The target is a carbohydrate-binding protein from Streptomyces.

Target sequence: MTGPALPARTLLGGRLEAVDFDECEGGTLVDAIREKGEAVTPATGDIRCALRYGSVDLGSPADGPRVITAEVSCATEEDATVEIYADGAPGAGTLLAALRVSTGTDGRYDWRTVSARMPEEVTGVHDLRLVLRGGVHLAAIAGGTW

Starting binder: RSVSPLFRAADGRYLLIPRSDPAGRSLYERLDAGRLDPDEPYRVPVYIGRPTPDGRLTFRRPRTPAEVTPVSADTVVVRIAGRRYRFDLVERRR

The predicted pose of the binder on its target:
């Protein structure tokens, strides 16, 4: 790791495009309708996709409880999930959010936001690990206060 | 469902080029139109995939954008770290 340090990517008050992963295991890119660009989804034949985003600033609860929001759709009739962890995969990292995504009336074209409250104790800059299960198409995650 | 095309090199690596990137879109438009100029590389973000022992593909973003030259509707030449590799379309995903 050489050269000037790059600033952390801001989640609180910001947006992290799913396609800007540093690492993607078991996933692929799909067209998410023009205004959303591309999304990440588990690849054909895989039921799970793992993503890593380094150096993401989660902020702090100084201005109130924080919420993680995901822009998602579901391409299958069975519910899908997005789990978000800090600093490790399931079993090792800290769970920040577990989001359930159901199919809508327009299938993969039925985009919505789903949200969960973050644990107050996890603040500052972390590696994020996302685990996508099922037919979820993930376009982005964002952070805010509620 | 419009899945991004997947390309494969002889050394077992895979290539994805995002359609959401403007240079990537221009590359795909040139491939579709069949206008292939071998001295006109695209500087695009790419993801390089490798199989893991369990048979899944793991994609990583390289540190620098790759230089990609379309050479046919099904083939691109990619310059990675000073070396050129031929990537051929594996199979269009629907």
């Amino acid at each position: 790791m050489t050269g000037p340090a790059l600033p952390a990517r801001t989640l609180l008050g910001g947006r992290l495009e799913a396609v800007d992963f540093d690492e993607c295991e078991g996933g692929t890119l799909v067209d998410a309708i023009r205004e959303k660009g591309e999304a990440v989804t588990p690849a054909t034949g895989d039921i799970r996709c793992a993503l890593r985003y380094g150096s993401v600033d989660l902020g702090s609860p100084a201005d109130g409880p924080r919420v993680i929001t995901a822009e998602v759709s579901c391409a299958t009739e069975e519910d899908a999930t997005v789990e978000i962890y800090a600093d490790g995969a399931p079993g090792a990292g800290t769970l920040l959010a577990a989001l359930r995504v159901s199919t809508g009336t327009d299938g993969r074209y039925d985009w919505r936001t789903v949200s969960a409250r973050m644990p107050e104790e996890v603040t500052g800059v972390h590696d994020l690990r996302l685990v996508l299960r099922g037919g979820v198409h993930l376009a982005a995650i964002a952070g805010g206060t509620w | 469902r419009s899945v991004s095309p997947l390309f494969r090199a002889a050394d077992g690596r895979y290539l994805l080029i995002p359609r959401s990137d403007p240079a990537g879109r221009s590359l795909y438009e040139r491939l579709d139109a069949g206008r292939l100029d071998p001295d006109e590389p695209y500087r695009v973000p790419v993801y390089i995939g490798r199989p893991t022992p369990d048979g899944r593909l793991t994609f990583r973003r390289p540190r620098t954008p790759a230089e990609v030259t379309p050479v046919s509707a099904d083939t691109v030449v990619v310059r990675i770290a000073g070396r050129r590799y031929r990537f051929d379309l594996v199979e269009r995903r629907r």

All structures and outcomes here are computed, so each verdict reflects a predicted interface rather than a measured affinity.

The first variant made two swaps in the binder, L to I at position 57 and F to W at position 59, and scored below the starting design. Both residues kept their backbone hydrogen bonds, to target G26 and C24 respectively, and W59 added packing on C24 and a hydrogen bond to the backbone of target G27. Elsewhere, binder S20 and R56 stopped packing against target E38 and R48, which may have offset those gains.

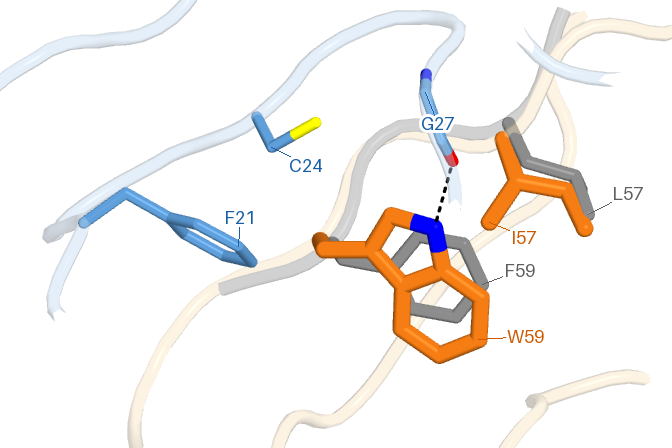
L to I at position 57 and F to W at position 59, with old side chains gray, new ones orange, and target F21, C24 and G27 blue. These views use one predicted model apiece and draw its polar contacts as dashes; the text follows the consensus of the predictions, so the two can differ.

Swapping R to K at position 56 and F to P at position 59 was predicted to be strongly deleterious. The binder could no longer be placed reliably on the target. Proline lacks an amide hydrogen, so it may have disrupted the backbone pairing with target C24, although the lysine's share of the damage is unknown.

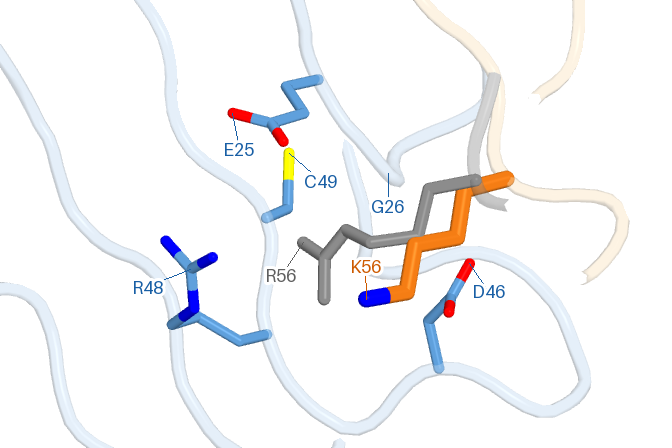
R to K at position 56, laid onto the earlier design's pose, near target E25, D46 and R48.

L to Y at position 16 with R to Y at position 56 scored far below the start, again with no dependable binding arrangement. Binder L16 had only grazed target T28 and L29, whereas R56 had formed a salt bridge with target E25. Tyrosine cannot supply that charge, which is one plausible cause.

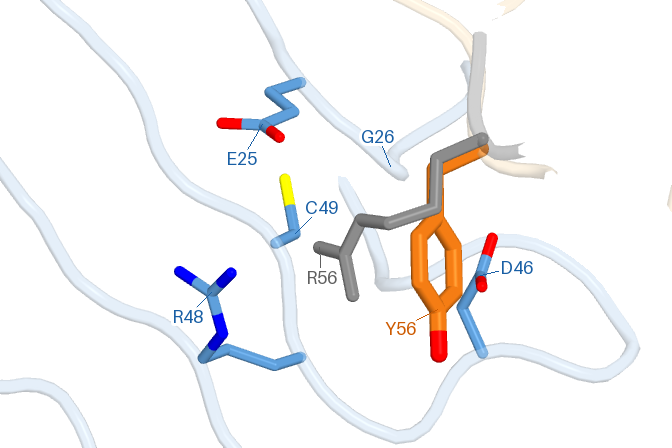
R to Y at position 56, superimposed on the earlier design's pose, beside target E25, D46 and R48.

On its own, F to W at position 59 scored far below the start. The indole kept the packing on target F21 and added a hydrogen bond to the G27 backbone, but binder S4 lost its backbone bond to target L29, and binder S20 its packing on E38. In this background, fitting the larger ring seemed to cost contacts elsewhere.

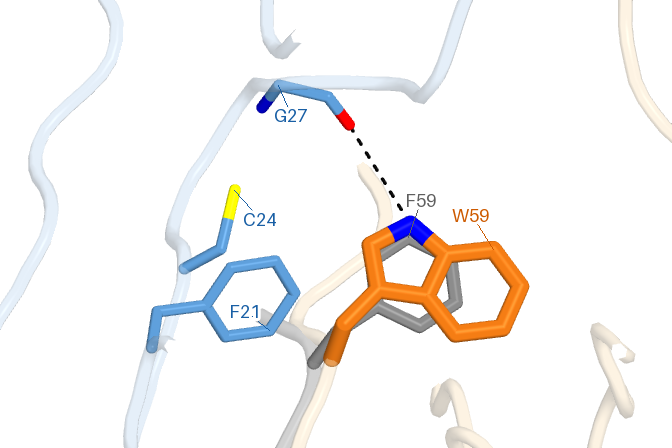
F to W at position 59, with target F21, C24 and G27.

The next variant combined F to L at position 59 with R to Q at position 61 and was predicted to be strongly deleterious. Its placement was too uncertain to read contacts from. The swaps removed both an aromatic partner for target F21 and a salt bridge to target D20, and their effects could not be separated.

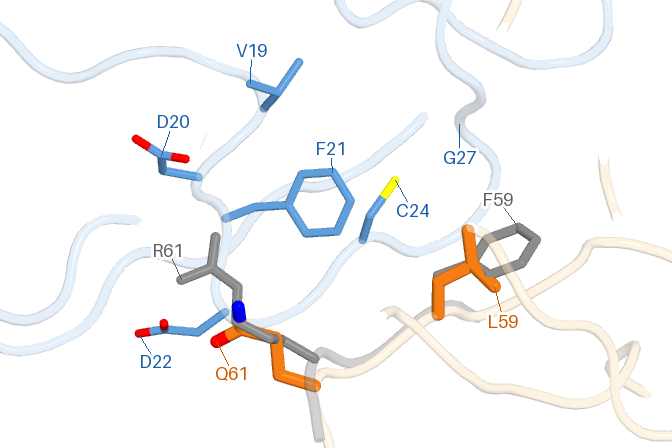
F to L at position 59 and R to Q at position 61, near target D20, F21, D22 and C24.

Y to G at position 47 plus F to W at position 59 scored far below the start and gave no trustworthy complex. Binder Y47 had rested against target F21 and L29 and hydrogen bonded to the V19 backbone. Glycine would leave that hydrophobic patch uncovered, though W59 had already been costly alone.

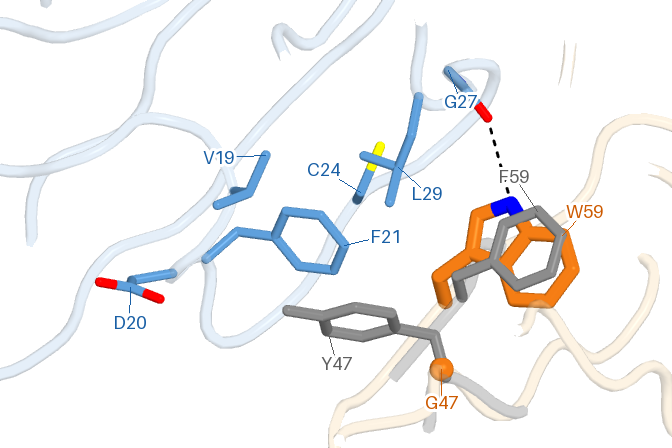
Y to G at position 47 and F to W at position 59, with target V19, F21, C24 and L29.

Changing R to K at position 1 and R to Y at position 60 was predicted to be strongly deleterious. Position 1 had no stable target contact before or after. Binder R60 had packed against target E23 and formed a salt bridge with it, while Y60 only brushed D22 and E23. That lost charge pair is a likely contributor, and new contacts from binder R63 to target L6 and D22 did not compensate.

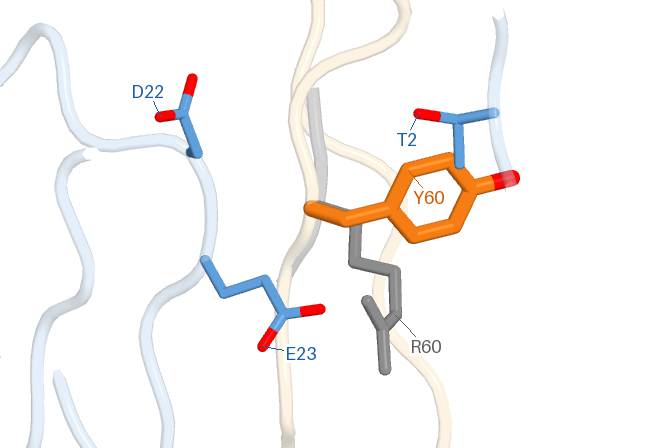
R to Y at position 60, beside target D22 and E23.

Y to F at position 47 together with F to V at position 59 scored above the start and became the current lead. Both new residues packed against target F21, and V59 kept the backbone bond to C24. F47 gave up the hydrogen bond to target V19 and the packing on L29, but binder L16 now lay against L29, and the salt bridge from binder R61 moved from target D20 to D22. These contacts do not clearly explain the gain.

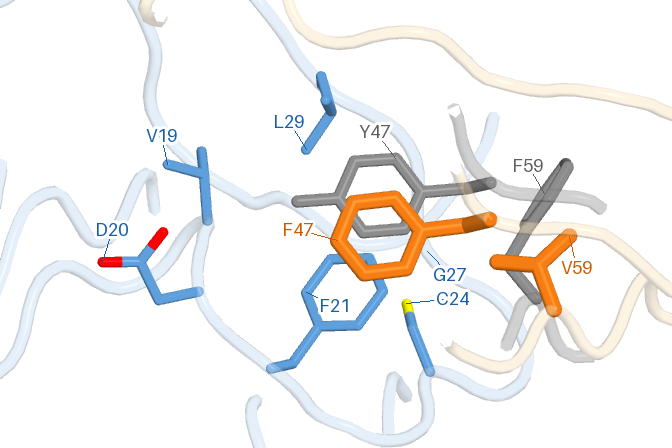
Y to F at position 47 and F to V at position 59, with target V19, F21, C24 and L29.

On that lead, V to W at position 59 and R to N at position 61 were predicted to be beneficial, and both were carried forward. W59 packed against target F21 and C24 and bonded to the G27 backbone. N61 lost the salt bridge to target D22 but kept the backbone pairing there, packed against F21, and removed a positive charge near target R9, although binder R63 now approached R9. Binder F47 also reached target L29, and binder R19 gained a salt bridge with E38. Since tryptophan had hurt earlier, its value probably depended on the residues at 47 and 61.

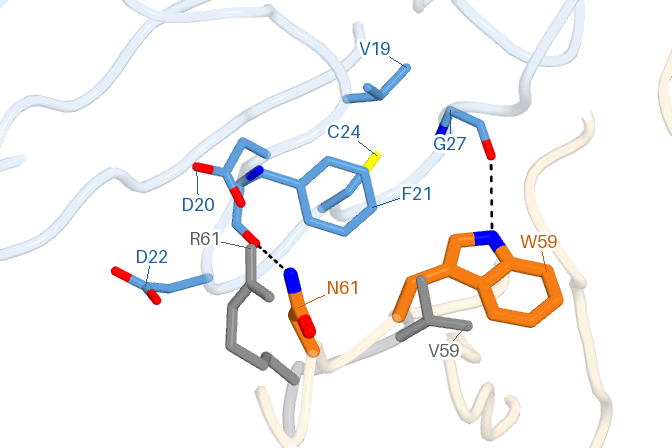
V to W at position 59 and R to N at position 61, near target F21, D22, C24 and G27.

A variant with R to K at position 1 and L to Y at position 57 scored far below the current lead. Little changed locally: K1 made no lasting contact, and Y57 kept the backbone bond to target G26. The losses were elsewhere, in the S4 backbone bond and L16 packing with target L29 and the R19 salt bridge with target E38. How the swaps caused them is unclear.

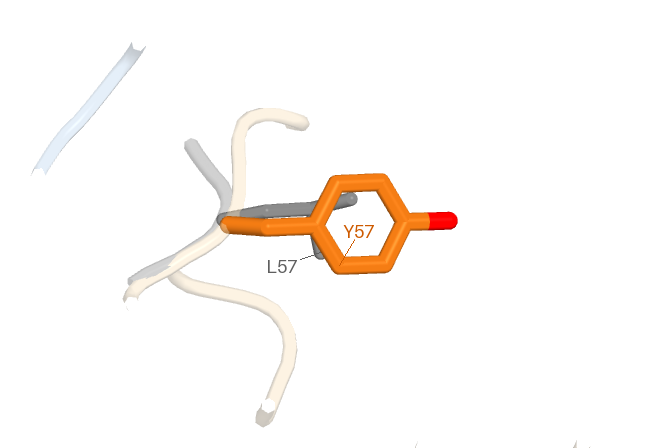
L to Y at position 57, with no target residue near enough to be drawn.

L to I at position 16 with R to Q at position 56 was predicted to be deleterious. I16 only skimmed target L29, where leucine had packed. Q56 still touched target I47 but lost the salt bridge to E25 and the hydrogen bonds to the E25 and R48 backbones. Binder S20 and R63 also lost polar contacts, and either swap could have been responsible.

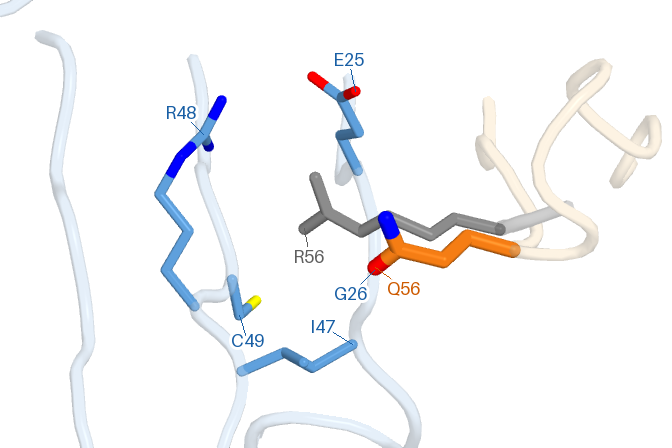
R to Q at position 56, with target E25, I47 and R48.

Swapping R to A at position 1 and L to E at position 57 gave a variant that scored far below the current lead and had no reliable position on the target. Binder L57 had paired through its backbone with target G26. A glutamate might be repelled by the nearby acidic stretch or unsettle the binder's own strand, but there were no contacts to check this against.

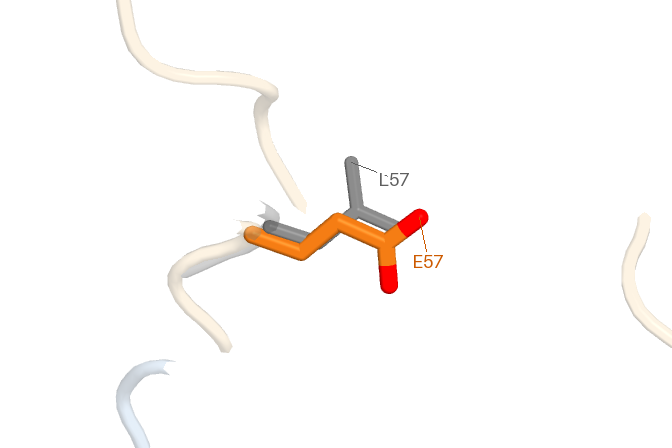
L to E at position 57, with no target residue within drawing distance.

P to F at position 18 and R to Q at position 63 were together predicted to be strongly deleterious. F18 gained packing on target V19, but Q63 made only glancing contact where arginine had formed salt bridges with target D20 and D22. Losing those may have outweighed both the new packing and the removal of a like charge near target R9.

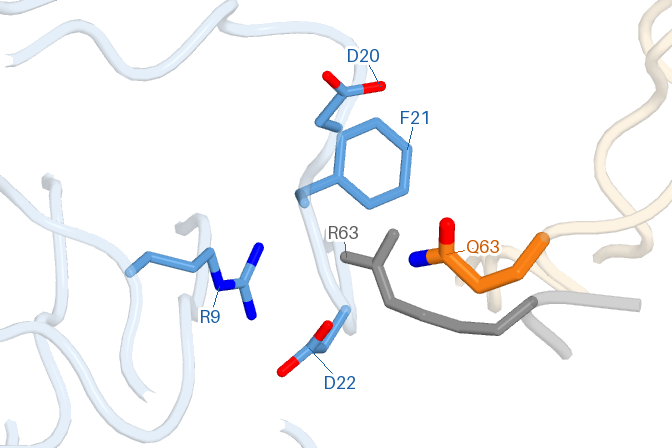
R to Q at position 63, near target R9, D20 and D22.

The single swap F to Y at position 47 scored below the current lead. The hydroxyl restored the hydrogen bond to the target V19 backbone, and the ring still lay against F21 and L29. However, the salt bridges from binder R19 to target E38 and binder R63 to target D20 disappeared, suggesting that accommodating the hydroxyl cost more than its bond returned.

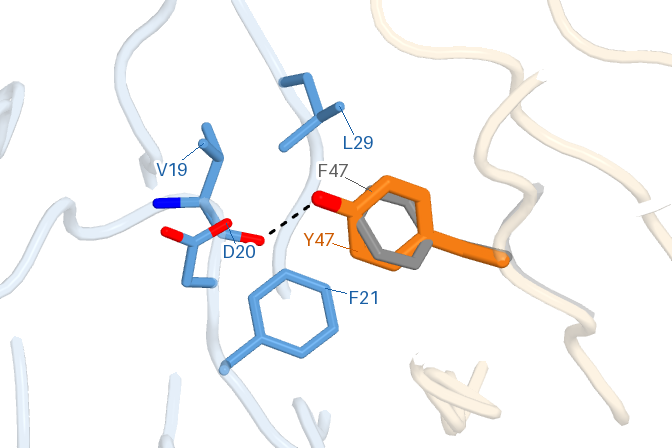
F to Y at position 47, with target V19, F21 and L29.

R to S at position 56 combined with N to V at position 61 scored far below the current lead, with no credible bound arrangement. Serine lacks the reach and charge that arginine offered target E25, and valine cannot reproduce the asparagine side chain's hydrogen bond to the target F21 backbone. Either loss may have mattered.

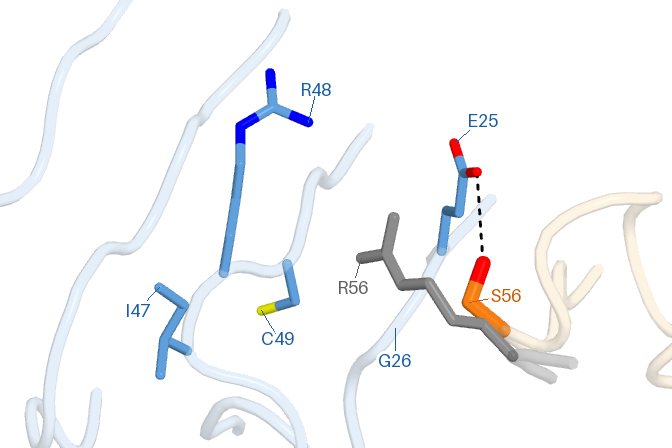
R to S at position 56, beside target E25, I47 and R48.

A strongly deleterious effect was predicted for F to W at position 47 with R to H at position 56. W47 covered target V19, F21 and L29 and bonded to the V19 backbone. H56 contacted target D46 in place of E25, I47 and R48, and binder R19 lost its salt bridge with target E38. The missing salt bridges are a reasonable suspect, though the larger ring cannot be cleared.

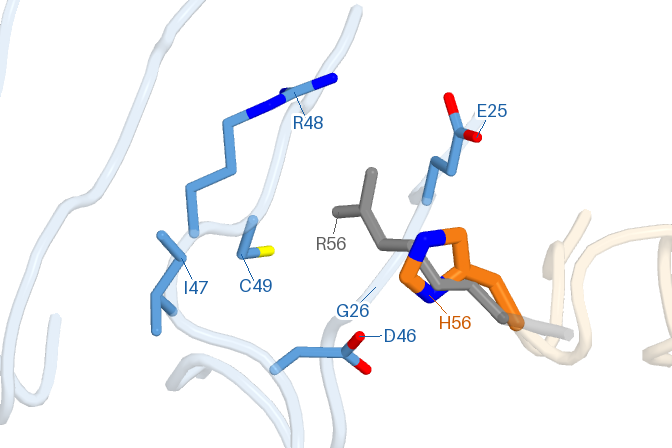
R to H at position 56, with target E25, D46, I47 and R48.

The single swap P to K at position 18 scored above the current lead and replaced it. Proline had made only faint contact with target L29 and E38. Lysine packed against target V19 and formed a salt bridge with D20, while binder R63 let go of D20 and binder F47 gained packing on V19. Lysine probably suits this spot because it offers a hydrocarbon stem to the valine and a charged tip to the adjacent aspartate.

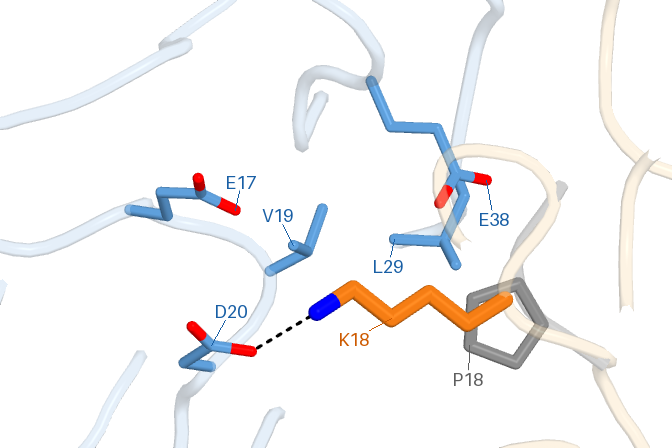
P to K at position 18, near target V19, D20, L29 and E38.

S to M at position 4 was predicted to be deleterious. Methionine kept the backbone pairing with target L29 and extended its packing to V30 and D31, but lost the hydrogen bond from serine's side chain to the L29 backbone. That small polar contact was apparently worth more than the added surface.

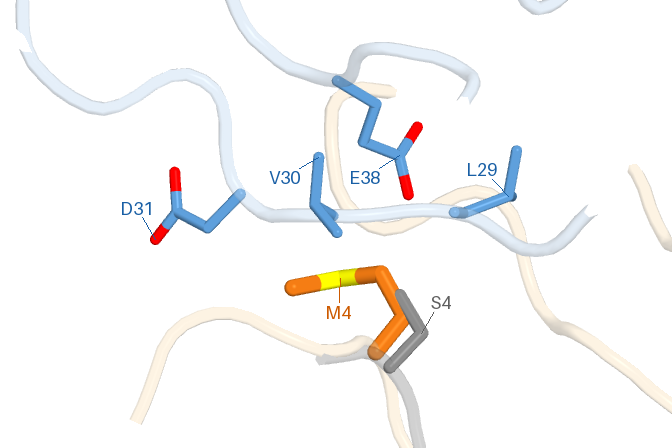
S to M at position 4, with target L29, V30 and D31.

The best design overall carried P to K at position 18, Y to F at position 47, F to W at position 59 and R to N at position 61. It scored far above the start, and its interface was predicted with confidence.

Final binder: RSVSPLFRAADGRYLLIKRSDPAGRSLYERLDAGRLDPDEPYRVPVFIGRPTPDGRLTWRNPRTPAEVTPVSADTVVVRIAGRRYRFDLVERRR

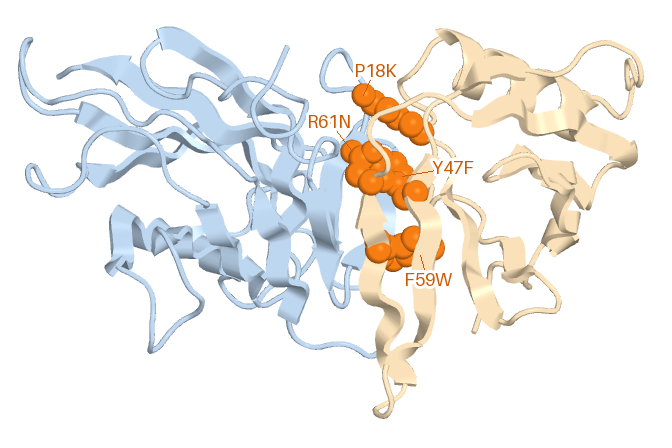
The whole final complex, with the target pale blue, the binder pale orange, and side chains that differ from the start as orange spheres.

For this target, the predictions favor a binder that pairs backbone to backbone in two places: binder positions 57, 59 and 61 with target G26, C24 and D22, and binder positions 2 and 4 with target D31 and L29. They also favor hydrophobic cover over target V19, F21 and L29, supplied by binder L16, F47 and W59. Phenylalanine was preferred to tyrosine at 47 in a direct comparison. Tryptophan at 59 was part of a gain only alongside F47 and N61, so those residues are best treated as a set.

Around that patch, the predictions favor long, positive side chains facing the target's acids: binder K18 with D20, R56 with E25, R60 with E23 and R63 with D22. Only K18 was tested alone, but every variant that replaced one of those arginines scored below its lead. Compact polar residues suit the hydrogen-bonding sites, with binder S4 and N61 reaching the target backbone and binder S20 reaching target E38.

The predictions argue against proline in the pairing strand, glycine at 47, methionine at 4, and tyrosine or glutamate at 57, although of these only the methionine was isolated. They also discourage accepting an extra local contact at the expense of established hydrogen bonds and salt bridges, especially those to target L29 and E38.